Scientist: The binder covers a helical stretch of the target's surface, along with neighbouring loops and strands. The target is a MepB domain containing protein from Actinomycetes, possibly just one domain of it, and the binder is a nanobody, numbered sequentially along its chain.

Target: MPAKPGDPPAPVHDDLLAAKALLYGPLGLTCSQPVPEAESAEYGAHSFTLDGLAVRFRVAKTTPTKVGQFVTVWQRSEAGPIRPFDDGDPVDLFVVSSRDGAHFGQFVFPRDVLRERGIVSKGGVGGKRAFRVYPPWVTTASRQAERTQGWQVDWFLSVPEVGVLDVERARKLYHP

Starting nanobody: EVQLVESGGGLVQAGGSLRLSCVASGINVIDDRMAWYRQPPGNERDWVATIFGDRTAYADSVKGRFTVSRDNAKNTLYLQMNSLEPEDTATYYCWDIEDNIWGQGTLVTVSS

Co-folded model of the target and the binder:
């Protein structure tokens, strides 16, 4: 049921509010009003723009049996079934928020990077509905996780509790 | 137990000023990243200002008019709001980002 004028707005995930207060606002990025994606609300799913780039936002979750964090990255097709995102979809960035205690930051993945890594489908072929992220503070337990972390951290922006945000890196990540 | 209590809201004429206070207990405001958010009627919460250490940042809509500060001896965060406009009408919240604790909010109404 769509919201009516005067209805209270759907809650925005606190990690997205933290990103606005600690990253997007201080960096001067124009952030449109986030729109919740109800079917993936468990992962804080929102759609918005940053400086005109289309963003799909998710919050990764720690799981009990594996290192790293898990995140879903699917959408509902018009025909009804869920599907991976595709390189033809109108998405520029996949932003995956990650937190563990005082450790906090965002993976800022360009669509083409996730396509090259087999997460976003190419012409409707391949892709995944979910994947695991390994923030830089995670000690990996396997060669496969080590390799995955190795490329993922190239797209990670730390929000330091102490110290200064790396503004040059942040601007490059949000304007690939 | 962490608690944040905002006060200082009220009705003010356009062009006027208000100072909001956020009194903290259970944390020291100097140790945490703190923010002010506001929620205009019928809208989402909008970021206003962030403070941590000596650093501050402001939303474009309030730059030059609002100043965030703190008094460590009173464990209190302030938002000085000058040159108020009707568009500043909102419930204002202080937020401890580290502990993810919000205050109850204080209503600011700016009349023409």
């Amino acid at each position: 049921m769509p919201a009516k004028p005067g209805d209270p707005p759907a809650p925005v995930h606190d990690d997205l509010l933290a990103a606005k207060a600690l990253l997007y606002g201080p960096l001067g990025l124009t952030c449109s009003q986030p729109v919740p994606e109800a079917e993936s609300a468990e992962y804080g799913a929102h759609s918005f723009t940053l400086d005109g780039l289309a963003v799909r936002f998710r919050v990764a979750k720690t799981t009990p049996t594996k290192v790293g964090q898990f995140v879903t990255v699917w959408q509902r097709s018009e025909a009804g079934p869920i599907r991976p995102f595709d390189d033809g979809d109108p998405v520029d960035l996949f932003v995956v928020s990650s937190r563990d205690g005082a450790h906090f930051g965002q993976f800022v993945f360009p669509r083409d990077v996730l396509r090259e890594r087999g997460i976003v489908s190419k012409g409707g072929v391949g892709g995944k509905r979910a994947f695991r992220v390994y923030p830089p503070w995670v000690t990996t337990a396997s060669r496969q996780a080590e390799r995955t972390q190795g490329w993922q951290v190239d797209w990670f922006l730390s929000v330091p509790e102490v110290g200064v945000l790396d503004v040059e890196r942040a601007r490059k990540l949000y304007h690939p | 137990e962490v608690q944040l209590v905002e006060s200082g809201g009220g009705l003010v004429q356009a062009g006027g000023s208000l100072r909001l206070s956020c009194v903290a207990s259970g944390i020291n405001v100097i140790d945490d990243r703190m923010a002010w958010y506001r929620q205009p009627p019928g809208n989402e919460r909008d970021w206003v200002a962030t403070i941590f250490g000596d650093r501050t940042a402001y939303a474009d809509s309030v730059k030059g008019r609002f100043t965030v500060s703190r008094d460590n001896a009173k464990n209190t965060l302030y938002l000085q709001m000058n040159s108020l406009e009707p568009e500043d009408t909102a419930t204002y919240y202080c937020w401890d980002i580290e502990d993810n604790i919000w205050g109850q909010g204080t209503l600011v109404t700016v009349s023409s």

Colleague: Every structure and binding outcome here is computed, not measured. Each step is compared with the parent, the best design so far.

Scientist: Take R33W, in the binder's CDR1. Does predicted binding drop?

Colleague: Yes, sharply. R33 lies against target L22 and hydrogen-bonds to the backbone of target P160. With tryptophan there, the binder has no reliable placement. A rigid ring probably cannot reproduce arginine's long, flexible reach to that backbone.

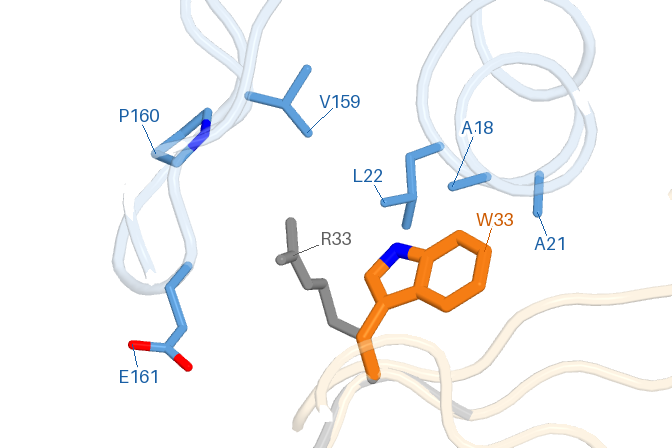
Binder R33W laid onto the parent's pose, with the old side chain gray, the new one orange and target residues, including L22 and P160, blue. Dashes in these pictures mark polar contacts in a single prediction; the text counts only contacts that most of the models share.

Scientist: Is T50P with F52Y, both in CDR2, a gain, a loss or neutral?

Colleague: A large predicted loss, with no dependable pose. T50 hydrogen-bonds to the backbone of target A21, while F52 has no steady contact. Proline removes the hydroxyl and may distort the binder's strand, but the two mutations cannot be separated.

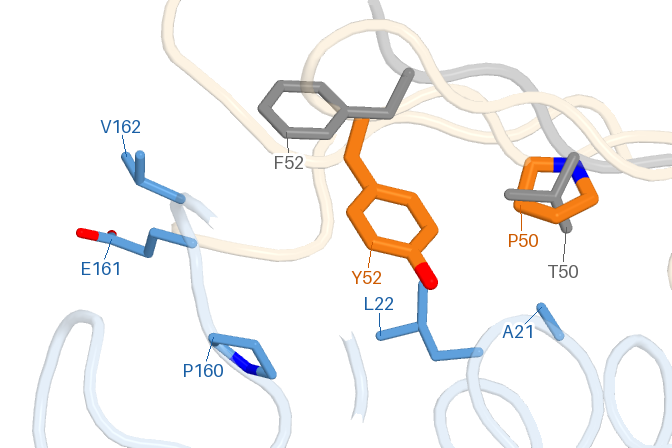
Binder T50P and F52Y, with target A21, L22 and P160.

Scientist: Does I97D, in CDR3, hurt or help?

Colleague: It hurts predicted binding badly. I97 rests against target L22, and the aspartate variant finds no convincing position. Burying a charge against leucine is likely costly.

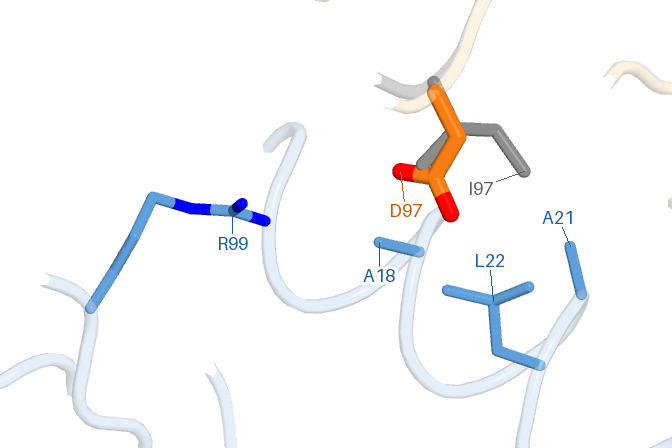
Binder I97D laid onto the parent's pose, near target A18, A21 and L22.

Scientist: Does binding fall with R33V plus N100D, in CDR3?

Colleague: Yes, the prediction falls steeply, and the pose becomes uncertain. Valine cannot make R33's hydrogen bond. N100 touches and hydrogen-bonds to target D14, so aspartate would set one acid beside another. Either could be responsible.

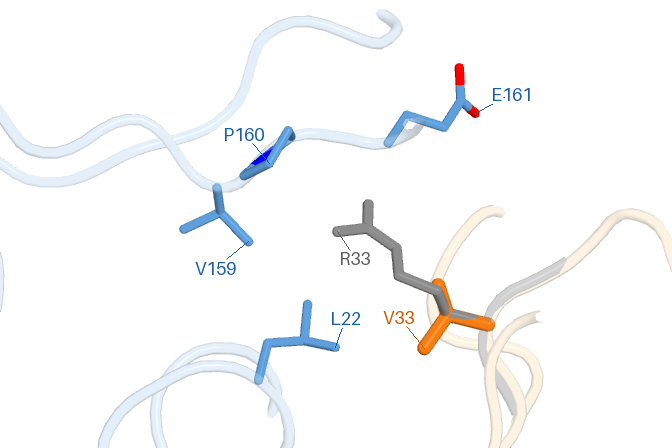
Binder R33V laid onto the parent's pose, near target L22 and P160.

Scientist: How would you label R33F?

Colleague: A heavy predicted loss, without a trustworthy pose. Phenylalanine could in principle cover target L22, but it has no donor for the P160 backbone. Hydrophobic bulk alone seems insufficient here.

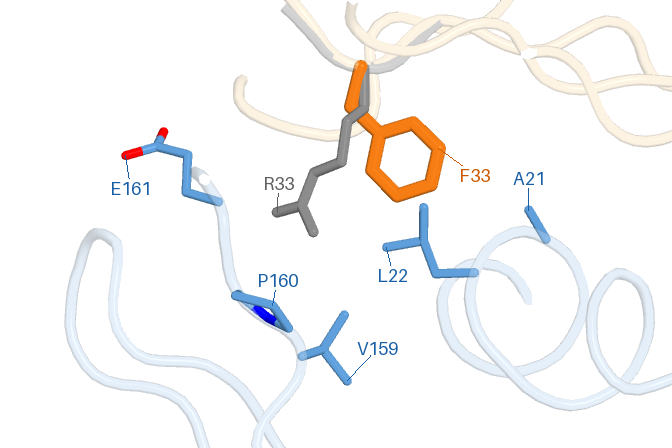
Binder R33F laid onto the parent's pose, near target L22 and P160.

Scientist: Do R33L and N100E together help or hurt?

Colleague: They hurt greatly in the prediction, leaving no settled arrangement. Leucine gives up the hydrogen bond to target P160, and glutamate brings negative charge toward target D14. Both are plausible causes.

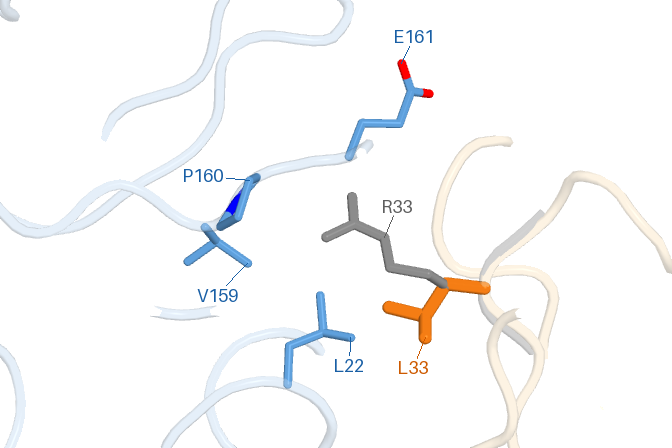
Binder R33L laid onto the parent's pose, near target L22 and P160.

Scientist: With N100R, does predicted binding drop?

Colleague: No, it climbs. Arginine trades the contacts with target D14 for a salt bridge to target D15, and leans on target R99 despite their like charges. Elsewhere, binder W102 now hydrogen-bonds to D14 and binder Y37 touches target A21. A long, positive side chain seems to suit this acidic patch. This becomes the parent.

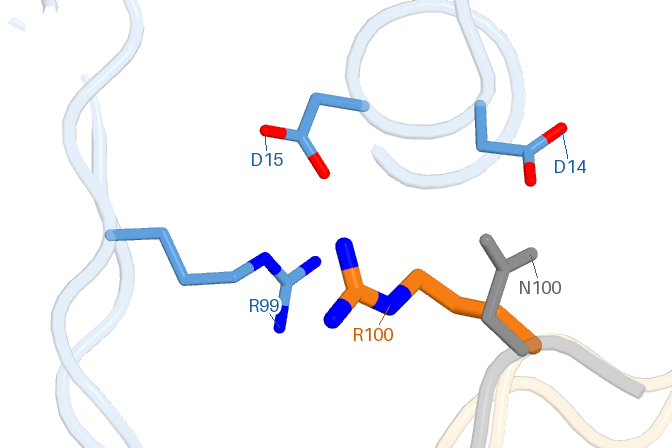
Binder N100R, with target D14, D15 and R99.

Scientist: Gain, loss or neutral for A57Y in CDR2 with E98N in CDR3?

Colleague: A predicted gain, and both carry forward. Tyrosine meets target P26 as alanine does, and aromatic rings often sit well on proline. E98 presses against target E161, acid against acid, whereas the neutral asparagine only grazes it. Better packing or relieved repulsion could explain the gain, which comes even though R100 loses its salt bridge and Y37 its contact with A21.

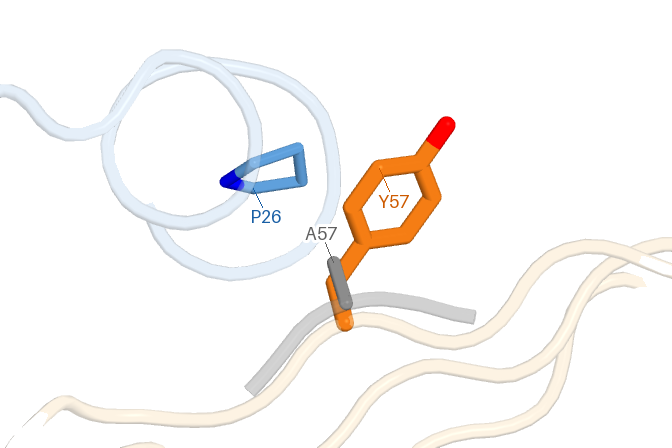
Binder A57Y, with target P26.

Scientist: On this parent, does R33W hurt or help?

Colleague: It hurts predicted binding severely. Here R33 touches target L22 and E161 and still bonds to the P160 backbone. Tryptophan again leaves the placement unresolved, so the gains elsewhere apparently cannot cover for the arginine.

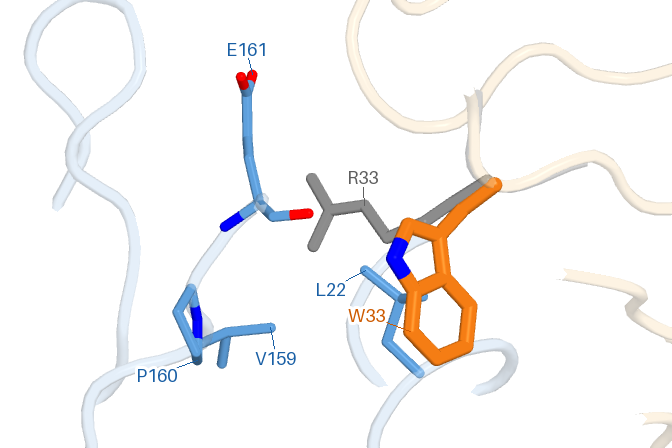
Binder R33W laid onto the parent's pose, near target L22, P160 and E161.

Scientist: Does D32N, in CDR1, lower binding?

Colleague: No, the prediction holds about steady. Neither side chain keeps a contact with the target, which may be why removing the charge matters little. The parent stays.

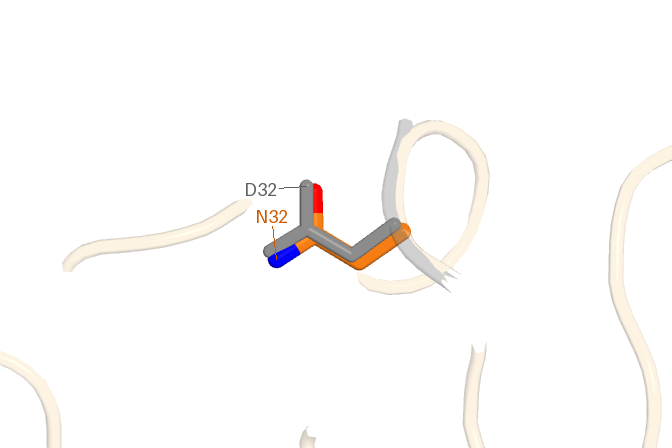
Binder D32N, with no target residue close enough to draw.

Scientist: What label goes on Y57R with N98S?

Colleague: A large predicted loss, with no credible docking. Arginine replaces the ring on target P26 with a flexible, charged chain. N98 hardly reaches target E161, so I suspect position 57 more, though this step cannot prove it.

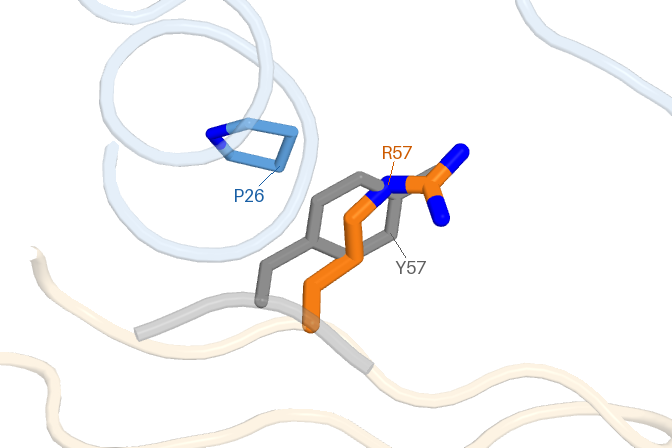
Binder Y57R, with target P26.

Scientist: Is Y57E with R100G helpful or harmful?

Colleague: Very harmful to predicted binding, and the pose is unreliable. Glutamate puts a charge by the nonpolar target P26. Glycine removes the side chain lying on target R99 and may loosen CDR3. Both could contribute.

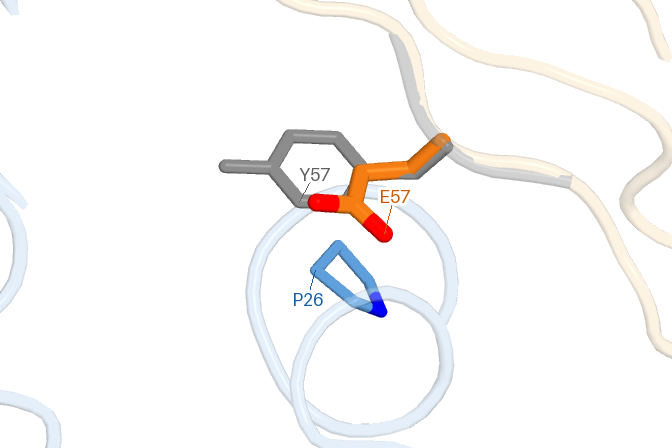
Binder Y57E laid onto the parent's pose, beside target P26.

Scientist: Does binding decline with Y57F and R100P?

Colleague: Yes, predicted binding drops, though the binder stays docked. Phenylalanine keeps the contact with target P26, while proline loses R99 and has no steady partner. Binder Y37 and I97 pick up target A21 and A18, respectively, and binder E44 leaves target Q33. The lost contact at 100 is the likelier cause, but tyrosine's hydroxyl disappears too.

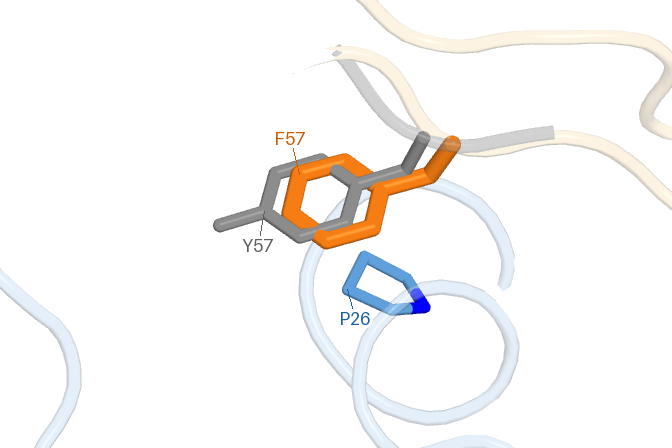
Binder Y57F, with target P26.

Scientist: How do you class R100W with I101D, both in CDR3?

Colleague: A predicted gain, making this the parent. Where arginine meets only target R99, tryptophan spreads across target D14, D15, A18, R99 and F104. Its broad ring probably fills that surface better, without the charge repulsion from R99. Position 101 has no steady contact before or after, though an indirect effect is possible.

The pose also shifts. Binder R33 leaves E161, rests against P160 and adds a hydrogen bond to the backbone of target G163. Binder R45 reaches target L17, while binder E44 and W47 let go of target Q33 and P26, respectively.

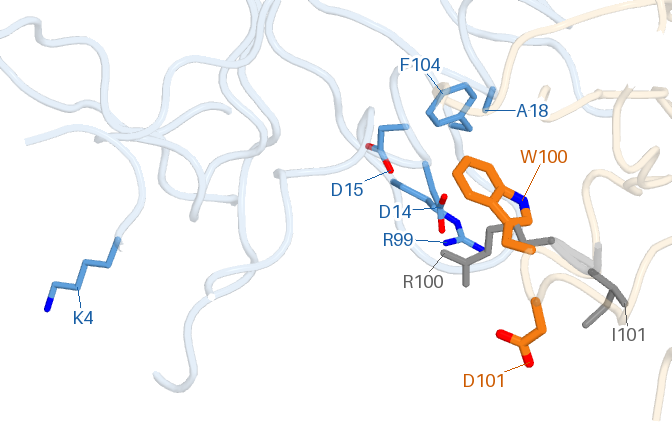
Binder R100W and I101D, with target D14, D15, A18, R99 and F104.

Scientist: Does Y57S with W100D hurt or help?

Colleague: It hurts predicted binding greatly, and no firm pose emerges. Serine takes the ring off target P26, and aspartate replaces tryptophan's wide contact with a small acid near target D14 and D15. Their shares of the loss are unknown.

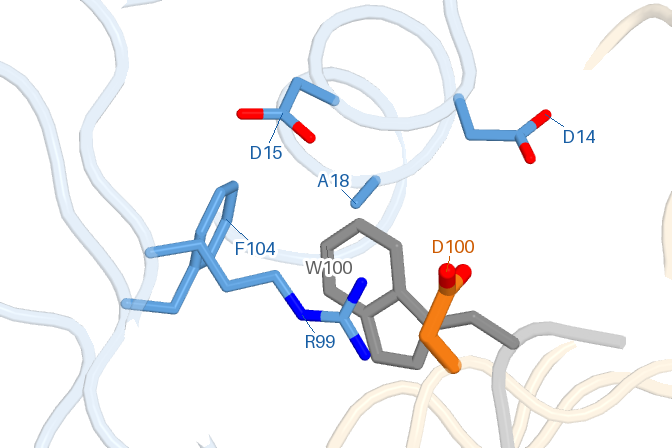
Binder W100D laid onto the parent's pose, with target D14, D15, A18, R99 and F104.

Scientist: With F52H, does predicted binding fall?

Colleague: Yes, a long way, and the placement becomes doubtful. In this parent, F52 lies against target G163. Glycine leaves the backbone exposed for a flat ring to cover, and the smaller, more polar histidine may do that poorly. That one contact hardly explains so large an effect.

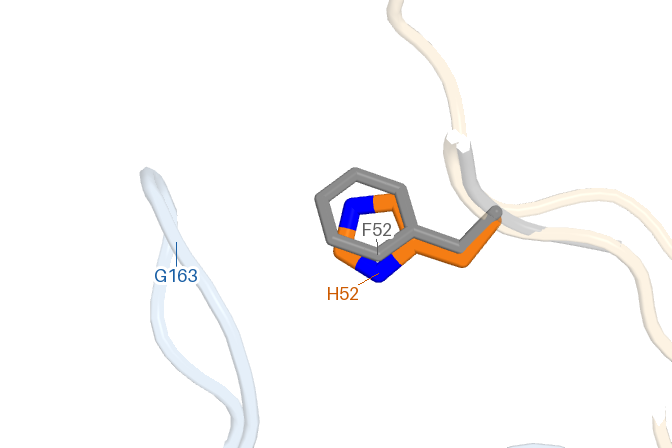
Binder F52H laid onto the parent's pose, beside target G163.

Scientist: And the label for A35W in CDR1 with R55Y in CDR2?

Colleague: A large predicted loss, with no clear binding position. A35 just brushes target A21, so tryptophan may crowd the helix. R55 rests on target V164, and tyrosine changes both its shape and its charge. Neither mutation is isolated.

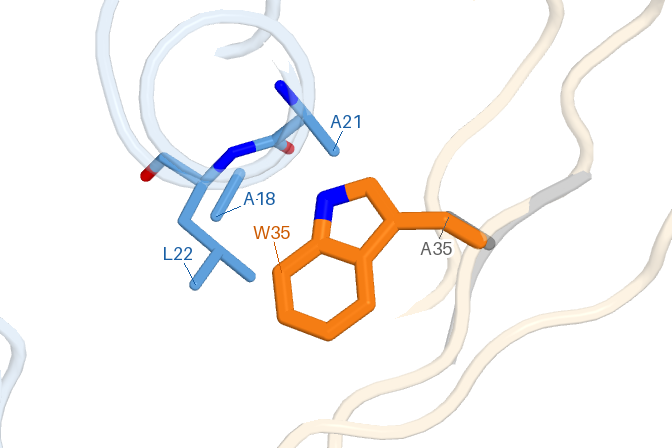
Binder A35W laid onto the parent's pose, near target A18, A21 and L22.

Scientist: Which design comes out best overall?

Colleague: The one carrying A57Y, E98N, N100W and I101D relative to the start. Its predicted binding is far better than the starting design's, and its interface is modelled with confidence.

Final nanobody: EVQLVESGGGLVQAGGSLRLSCVASGINVIDDRMAWYRQPPGNERDWVATIFGDRTYYADSVKGRFTVSRDNAKNTLYLQMNSLEPEDTATYYCWDINDWDWGQGTLVTVSS

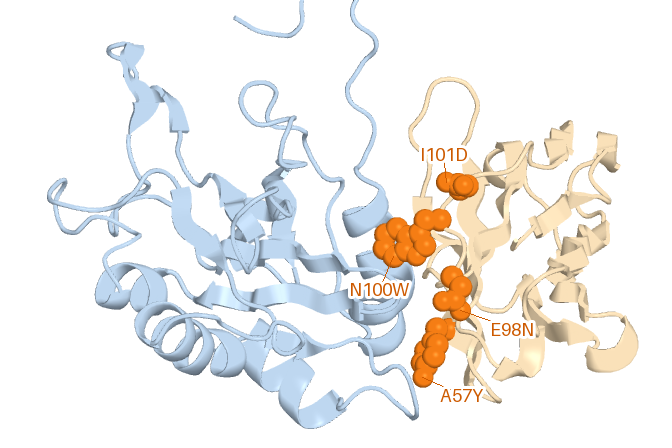
The whole final complex, with the target pale blue, the binder pale orange and side chains that differ from the start as orange spheres.

Scientist: So what does this target want from a binder?

Colleague: The predictions favor largely nonpolar cover over its helix, fastened by hydrogen bonds to its backbone. Binder W95 and I97 cover target L22, W47 lies over K20, A21 and G25, and Y37, R45 and W102 meet L17. Binder Y37 and T50 bond to the helix backbone and W102 to D14, while D46 forms a salt bridge with K20. Several of these are framework residues whose importance is never tested by mutation.

Around that core, they favor arginine at binder 33 to reach the backbone of P160 and G163, and phenylalanine at 52 against G163. With less certainty, since the mutations come in pairs, they favor tryptophan at 100 between the helix and F104, tyrosine at 57 on P26, and a neutral residue at 98.

They argue against aromatic replacements at 33, aspartate at 97 and histidine at 52. On paired evidence only, they also disfavor valine or leucine at 33, acids, glycine or proline at 100, charged residues or serine at 57, proline at 50 and bulk at 35.